# Fitting a nanobody to a Halobacteriales oxidoreductase

This site poses a mixed chemical problem: a binder must cover aromatic and methionine side chains while satisfying nearby acidic loops. The target is a PPOX class F420-dependent oxidoreductase from unclassified Halobacteriales.

Target sequence: MAEDIPAQYHDLFDEPNFATFATKMPAGTPQQTVVWVDREERESVDRVLVNTERGRQKERNVQRDPLVGVCIIDPEDGYRYVSVRGRVEEVTAEGADDHADMLARQYMDVEEYPSREEEEGDRVVLRVEPLRVTGTESA

Starting nanobody: QVQLQESGGGLVQPGGSLRLSCAASGSIAGILMLGWYRQPPGKQREWVATIEFVGKTYYADSVKGRFAISRDNAKNTVYLQMNDLKPEDTAVYYCNAIKSRQKSWGQGTQVTVSS

Modelled complex:
């Protein structure tokens, strides 16, 4: 069952913060990587977007098993965080280059994602439907 | 606040090298990106190179193969090694830091490449 992201955590997704992205390896053990993230507004339940290269381990993992985790720790307060248990509902190249450029503007302050011509695979968006959202507030 | 202080600029002949330094201080926990921009005379500021906190580096096409960005976490310092300098590399070089929504800039250091 989908669960919306509480408004108190929206800034953690909307501002350029590093997120930990957990996926399952073939043997079922977790793999964790550091990723850039975005929040896609929806009428009912927002989505978490992760942009990656097709063929990377995390992309292969979610093709096999779409269950994932996303965790963002507030860079100003290590006791404030949001944790999402989710499901990748879509892996798409549609709009992925534009999405990568938007993230580069936020995370790097550059107009376009650099060095794309050196990448071996297409850019894809992993669209994550949140299933459970937990977190803490700072004191 | 993150405070940034650049150093290492100067006058150099074409083909020469310089190493720029940018020391970060203040509220430095949570910095995601450290980078270099430059503003050539009479032109807009342009991106040069970026290093992620976790080590990945990115370069503008105009400097690839000639410039190298690196960092020393113990000193909270990022470096830009500039080799094979050309007159078009003449600019004020600025260090920047990105921490969530906050962008911090240094005061700049002049690099002049001239015969």
């Amino acid at each position: 069952m989908a669960e919306d992201i509480p408004a108190q955590y929206h800034d953690l997704f909307d501002e350029p913060n590093f997120a930990t992205f957990a996926t399952k390896m073939p043997a079922g053990t977790p793999q964790q990587t550091v990723v850039w993230v975005d929040r896609e507004e929806r009428e009912s339940v927002d989505r978490v977007l992760v942009n990656t290269e097709r063929g990377r381990q995390k992309e292969r993992n979610v093709q096999r098993d779409p269950l994932v985790g996303v965790c963002i720790i507030d860079p100003e307060d290590g006791y404030r965080y949001v944790s999402v248990r989710g499901r990748v509902e879509e892996v798409t190249a549609e709009g992925a280059d534009d999405h990568a450029d938007m993230l580069a503007r936020q995370y790097m302050d550059v107009e376009e994602y650099p060095s794309r011509e050196e990448e071996e695979g297409d850019r894809v968006v992993l669209r994550v439907e949140p299933l459970r959202v937990t977190g803490t507030e700072s004191a | 606040q993150v405070q940034l202080q650049e150093s290492g600029g100067g006058l150099v002949q074409p083909g020469g090298s310089l190493r720029l330094s940018c020391a970060a201080s203040g509220s430095i926990a949570g910095i995601l990106m450290l980078g270099w921009y430059r503003q050539p005379p009479g032109k807009q500021r342009e991106w040069v190179a970026t290093i992620e906190f976790v080590g990945k580096t990115y370069y503008a096409d105009s400097v690839k193969g000639r410039f190298a960005i690196s960092r020393d976490n113990a000193k909270n310092t990022v470096y830009l090694q500039m080799n094979d300098l050309k007159p078009e590399d003449t600019a004020v070089y600025y260090c920047n830091a990105i921490k969530s929504r906050q962008k911090s800039w240094g005061q700049g250091t002049q690099v002049t490449v001239s015969s």

Numbering runs sequentially along each chain, without an antibody scheme. All structures and outcomes here come from computational predictions of the interface, not from measurements.

## Variant 1

Changing the binder's glycine 30 to phenylalanine, asparagine 96 to aspartate, isoleucine 98 to valine and arginine 101 to asparagine is predicted to be very damaging. No reliable pose emerges. Removing Arg101's salt bridge to target Glu15 while adding negative charge may suit this acidic surface poorly.

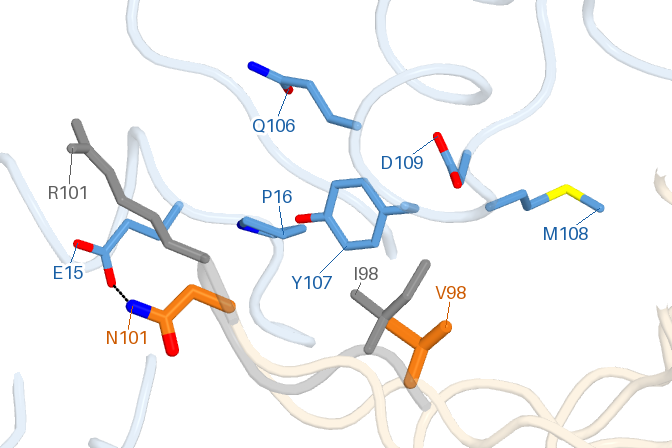
Arginine 101 to asparagine and isoleucine 98 to valine (old gray, new orange), with target residues including Glu15 and Met108 in blue. Here and below, any dashes link polar atoms that lie close in one sampled model; some don't hold up in repeat predictions, and the text doesn't count them.

## Variant 2

With glycine 30 to tyrosine, threonine 50 to phenylalanine and tyrosine 59 to glutamate, the binder ranks far below the start. Its Thr50 rests against target Met108, where a ring might cause crowding, though the new placement is uncertain.

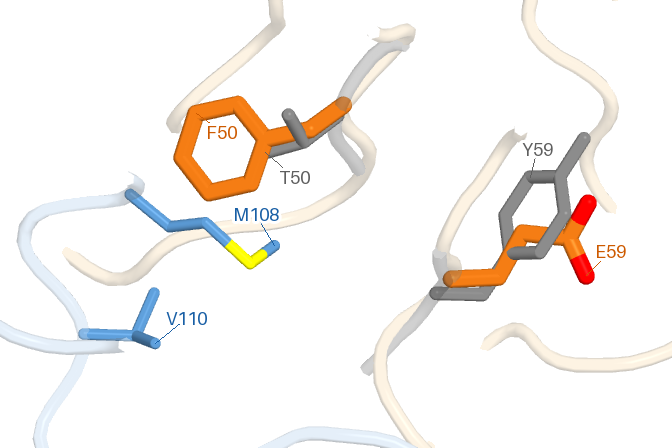
Threonine 50 to phenylalanine and tyrosine 59 to glutamate, with target Met108 and Val110.

## Variant 3

Substituting phenylalanine 53 to tryptophan, asparagine 96 to glycine and isoleucine 98 to serine is predicted to be harmful. The binder's pose is unresolved, but serine plausibly covers target Met108 less well than the larger, hydrophobic isoleucine.

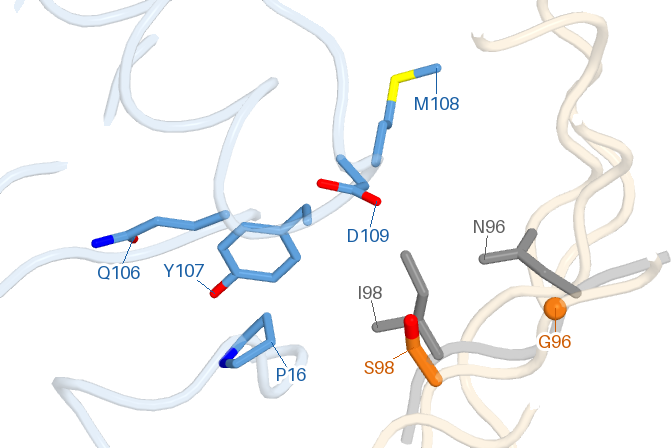
Isoleucine 98 to serine and asparagine 96 to glycine, with target Met108 and Asp109.

## Variant 4

Phenylalanine 53 to isoleucine, lysine 99 to arginine and arginine 101 to serine are predicted to be tolerated, ranking about level with the start. Binder Ile53 settles against target Phe18, and Arg99 preserves the salt bridge to target Glu76. Ser101 touches target Glu15 without pairing charges, so gain and loss may cancel. The start remains the best design so far.

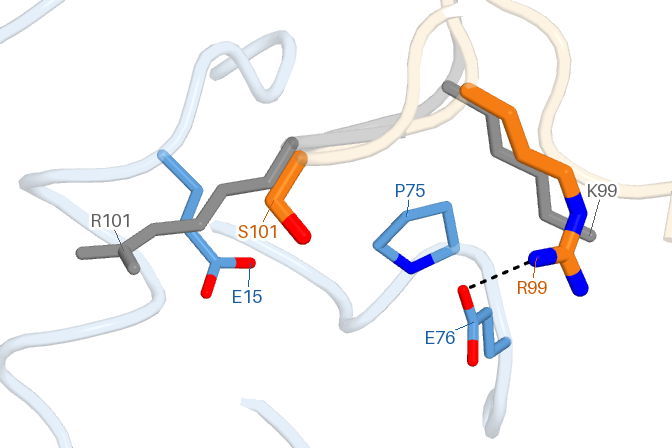
Arginine 101 to serine and lysine 99 to arginine, with target Glu15 and Glu76.

## Variant 5

Pairing leucine 32 to alanine with isoleucine 98 to valine ranks far lower. The binder's original side chains cover target Pro16, Asn17, Phe18 and Met108. Shortening both may leave gaps, although no dependable model shows this.

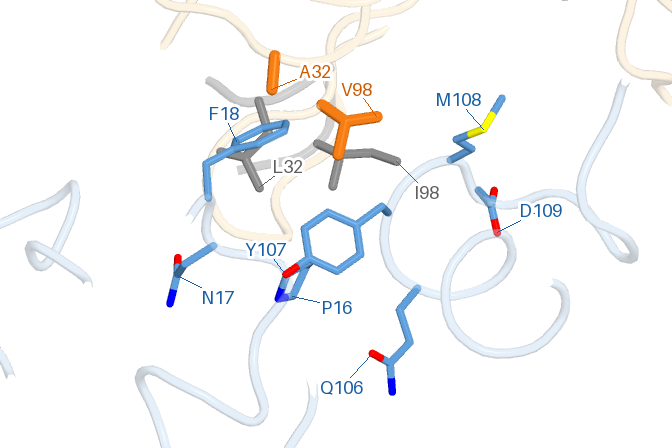
Leucine 32 to alanine and isoleucine 98 to valine, with target Phe18 and Met108.

## Variant 6

Tyrosine 58 to phenylalanine, arginine 101 to asparagine and lysine 103 to arginine are predicted to be advantageous, and all three carry forward.

Binder Phe58 still lies against target Met108, Tyr113 and Pro114, so that packing needs no hydroxyl. Arg103 keeps the salt bridge to target Asp109 and adds a hydrogen bond to the backbone of target Gln106, as suits arginine's broad array of donors. Asn101 hydrogen-bonds to target Glu15 in place of a salt bridge, and binder Gln102 gains a hydrogen bond to target Glu76. Together these may outweigh a new like-charge approach between binder Lys56 and target Arg56.

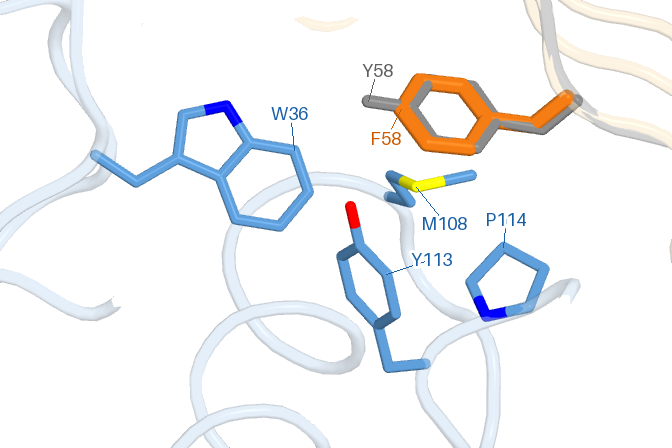
Tyrosine 58 to phenylalanine, with target Trp36, Met108, Tyr113 and Pro114.

## Variant 7

Alanine 29 to serine, phenylalanine 53 to arginine and isoleucine 98 to valine rank far below the best design so far. Placing a binder charge near target Phe18 could be costly, but without a credible pose the cause stays open.

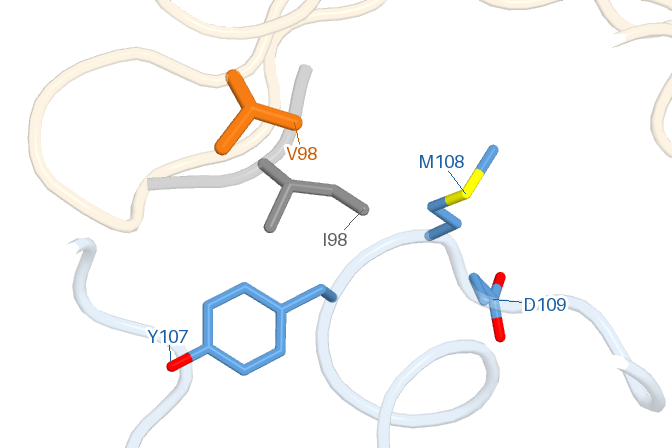
Isoleucine 98 to valine, with target Tyr107, Met108 and Asp109.

## Variant 8

Leucine 32 to phenylalanine, methionine 33 to proline, glutamate 52 to glutamine and isoleucine 98 to valine are predicted to destabilize the complex greatly. The geometry is uncertain. Proline may distort the binder's CDR1 loop, and glutamine may alter the hydrogen bond to target Trp36.

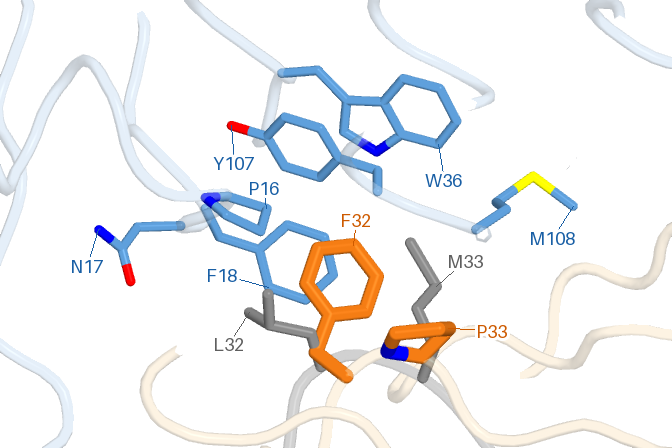
Leucine 32 to phenylalanine and methionine 33 to proline, overlaid on the earlier pose, with target Phe18 and Trp36.

## Variant 9

Combining leucine 32 to phenylalanine, phenylalanine 58 to glutamine, tyrosine 59 to proline and isoleucine 98 to glutamine is predicted to be very harmful. The binder cannot be placed reliably, perhaps because two of its hydrophobic contacts with target Met108 turn polar.

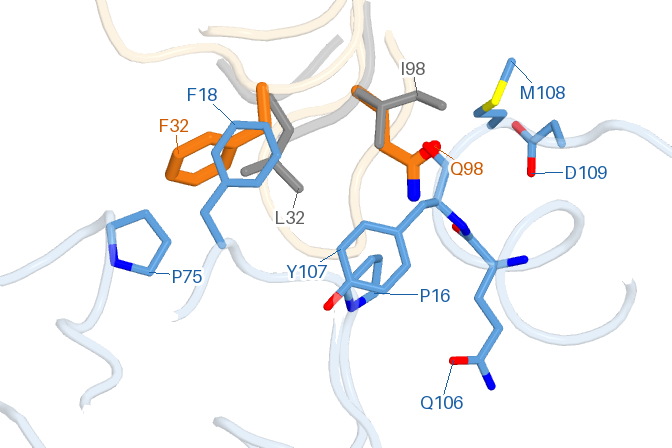
Leucine 32 to phenylalanine and isoleucine 98 to glutamine, overlaid on the earlier pose, with target Phe18 and Met108.

## Variant 10

A binder carrying alanine 29 to serine and valine 54 to proline ranks far lower. Contacts explain little: its Ala29 only grazes target Pro75, and its Val54 has no consistent partner. Proline might bend CDR2 unfavorably.

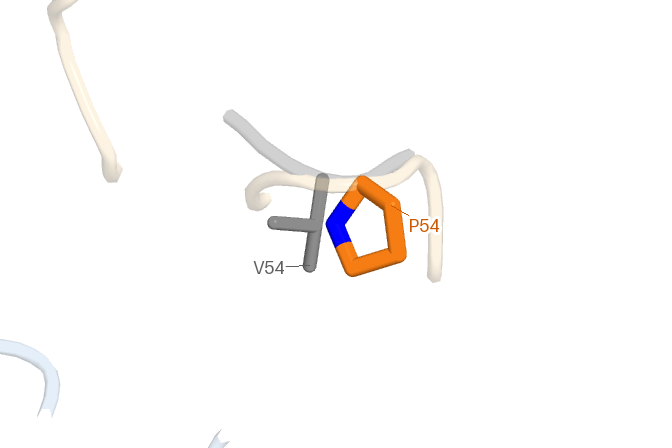
Valine 54 to proline, overlaid on the earlier pose, with no target residue close enough to draw.

## Variant 11

Phenylalanine 58 to tyrosine, serine 100 to arginine, asparagine 101 to tyrosine and arginine 103 to aspartate are predicted to be severely damaging. The pose is doubtful, but reversing the binder's charge at 103 probably turns attraction to target Asp109 into repulsion.

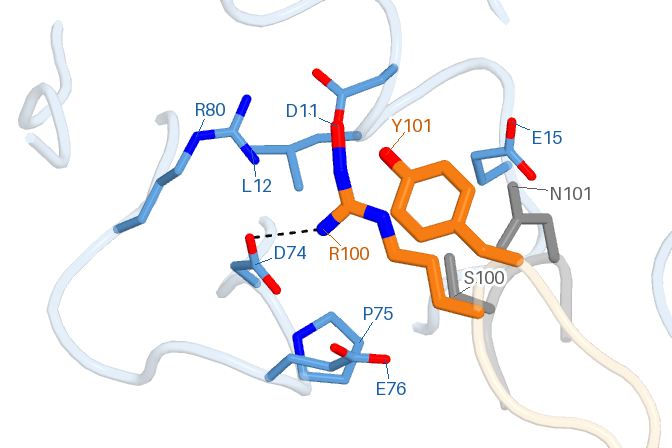
Serine 100 to arginine and asparagine 101 to tyrosine, with target Glu15 and Glu76.

## Variant 12

After phenylalanine 53 to valine, isoleucine 98 to valine and asparagine 101 to lysine, the binder ranks much lower. Lysine should suit target Glu15, so charge offers no obvious explanation, and there is no trustworthy pose to consult.

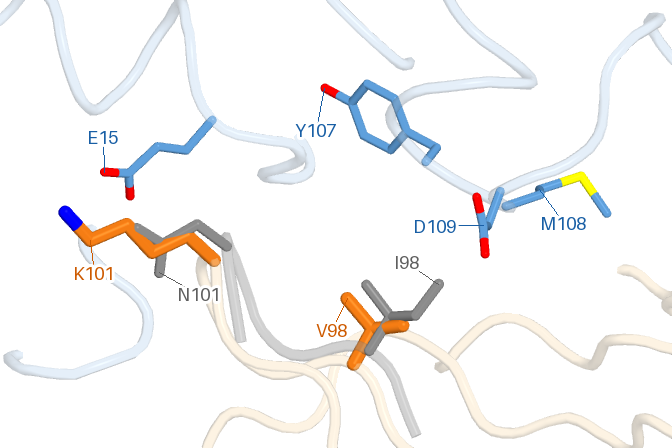
Asparagine 101 to lysine and isoleucine 98 to valine, with target Glu15 and Met108.

## Variant 13

Phenylalanine 58 to tyrosine, isoleucine 98 to arginine, serine 100 to asparagine and asparagine 101 to lysine are predicted to be strongly destabilizing. The binder's placement is unclear, but its Arg98 might bury a charge against target Met108, and its hydrogen bonds to target Glu15 may suffer.

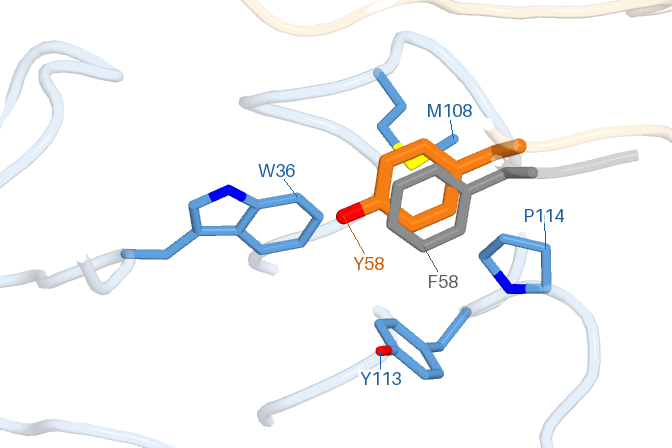
Phenylalanine 58 to tyrosine, with target Met108, Tyr113 and Pro114.

## Variant 14

Leucine 32 to alanine, methionine 33 to serine, phenylalanine 58 to tryptophan and serine 100 to glycine are predicted to be highly advantageous. This becomes the best design so far.

The binder's larger Trp58 ring reaches target Trp36 while retaining target Met108, Tyr113 and Pro114. Ser33 exchanges methionine's broad packing for a hydrogen bond to the backbone of target Tyr107, a residue that binder Ile98 now also contacts. Ala32 keeps only target Pro16, and Gly100 gives up the hydrogen bond to target Glu15.

Elsewhere, binder Lys56 loses its hydrogen bond to target Tyr113 but escapes nearby positive charges. Binder Asp61 hydrogen-bonds to target Ser115 while approaching the like charge of target Glu118. A slimmer CDR1 may let the larger ring seat well, though no substitution can take sole credit.

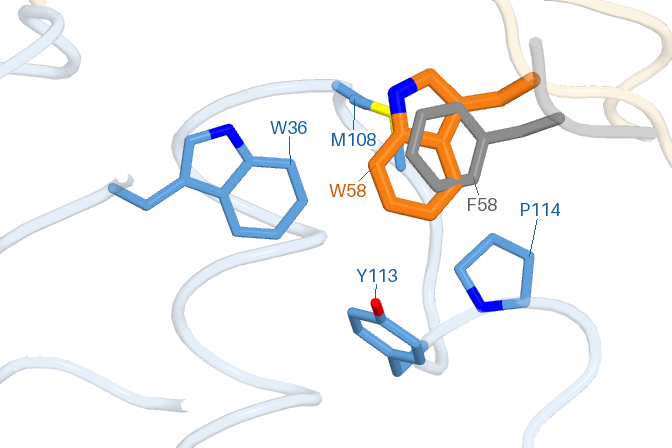
Phenylalanine 58 to tryptophan, with target Trp36, Met108, Tyr113 and Pro114.

## Variant 15

Phenylalanine 53 to leucine, tyrosine 59 to methionine and glycine 100 to serine rank far lower. No convincing pose explains why. Earlier binders accommodate Ser100, so any need for glycine's flexibility would depend on the surrounding sequence.

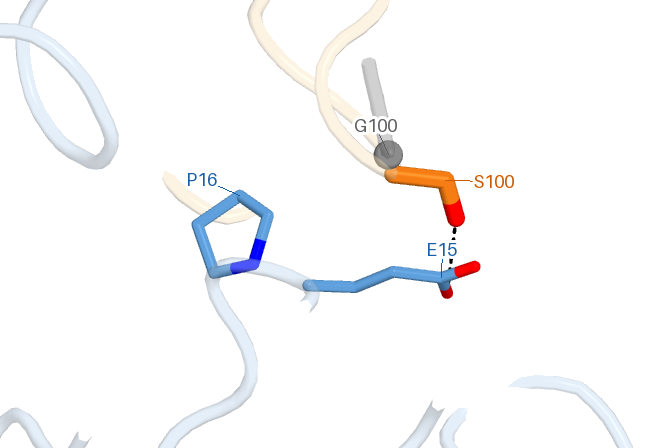
Glycine 100 to serine, with target Glu15 and Pro16.

## Variant 16

Phenylalanine 53 to isoleucine and isoleucine 98 to valine are predicted to be helpful, and both are kept. Binder Ile53 still meets target Phe18, and Val98 still covers target Tyr107, Met108 and Asp109. Binder Asn96 gains a hydrogen bond to target Asp109, while those from binder Tyr37 to the target's Met108 backbone and from binder Asp61 to target Ser115 disappear.

Smaller hydrophobic groups may let the interface resettle. Val98 also appears in several low-ranking variants, which shows why a combined outcome cannot condemn each substitution within it.

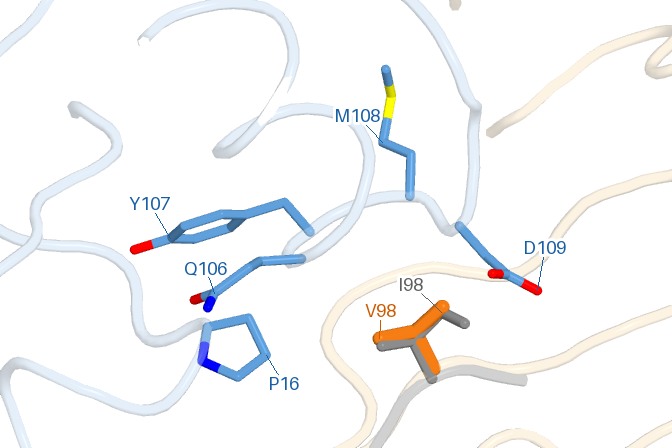
Isoleucine 98 to valine, with target Tyr107, Met108 and Asp109.

## Variant 17

Alanine 29 to threonine, serine 33 to leucine and arginine 103 to glycine are predicted to be very harmful. The pose is unreliable, but the binder's Leu33 has no hydroxyl to offer the backbone of target Tyr107, and glycine cannot form the salt bridge to target Asp109. Either loss could contribute.

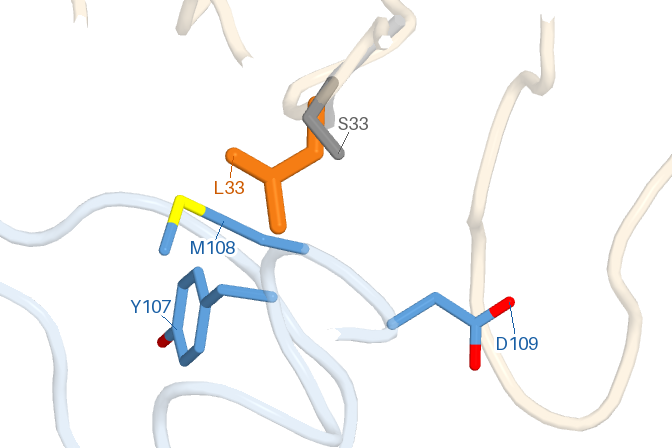
Serine 33 to leucine, overlaid on the earlier pose, with target Tyr107, Met108 and Asp109.

## What the target wants

Variant 16 is the best overall, ranking far above the start and accumulating the substitutions of variants 6, 14 and 16.

Final nanobody: QVQLQESGGGLVQPGGSLRLSCAASGSIAGIASLGWYRQPPGKQREWVATIEIVGKTWYADSVKGRFAISRDNAKNTVYLQMNDLKPEDTAVYYCNAVKGNQRSWGQGTQVTVSS

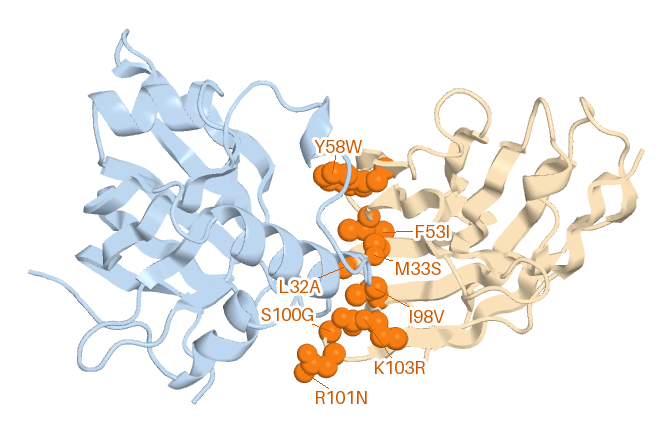
The final complex, with the target pale blue, the binder pale orange and side chains that differ from the start as orange spheres.

The predictions favor hydrophobic cover around target Met108 and Pro114, supplied by aromatic Trp47 and Trp58 and compact Thr50 and Val98 on the binder. Its aliphatic Ile53 and Val54 cover target Phe18, while its Glu52 hydrogen-bonds to target Trp36. Small residues at binder positions 32, 33 and 100 are favored in combination with Trp58.

They also favor hydrogen-bond partners for the target backbone from Arg105 to Asp109, here binder Ser33, Tyr37 and Arg103. Positive binder side chains at 64, 99 and 103 pair with target Glu118, Glu76 and Asp109, respectively.

The predictions disfavor combinations that put proline into the binder's CDR1 or CDR2, make its position 98 polar or charged, or remove its positive charge at 103. Every variant changes several residues, so these preferences are inferences that may depend on context.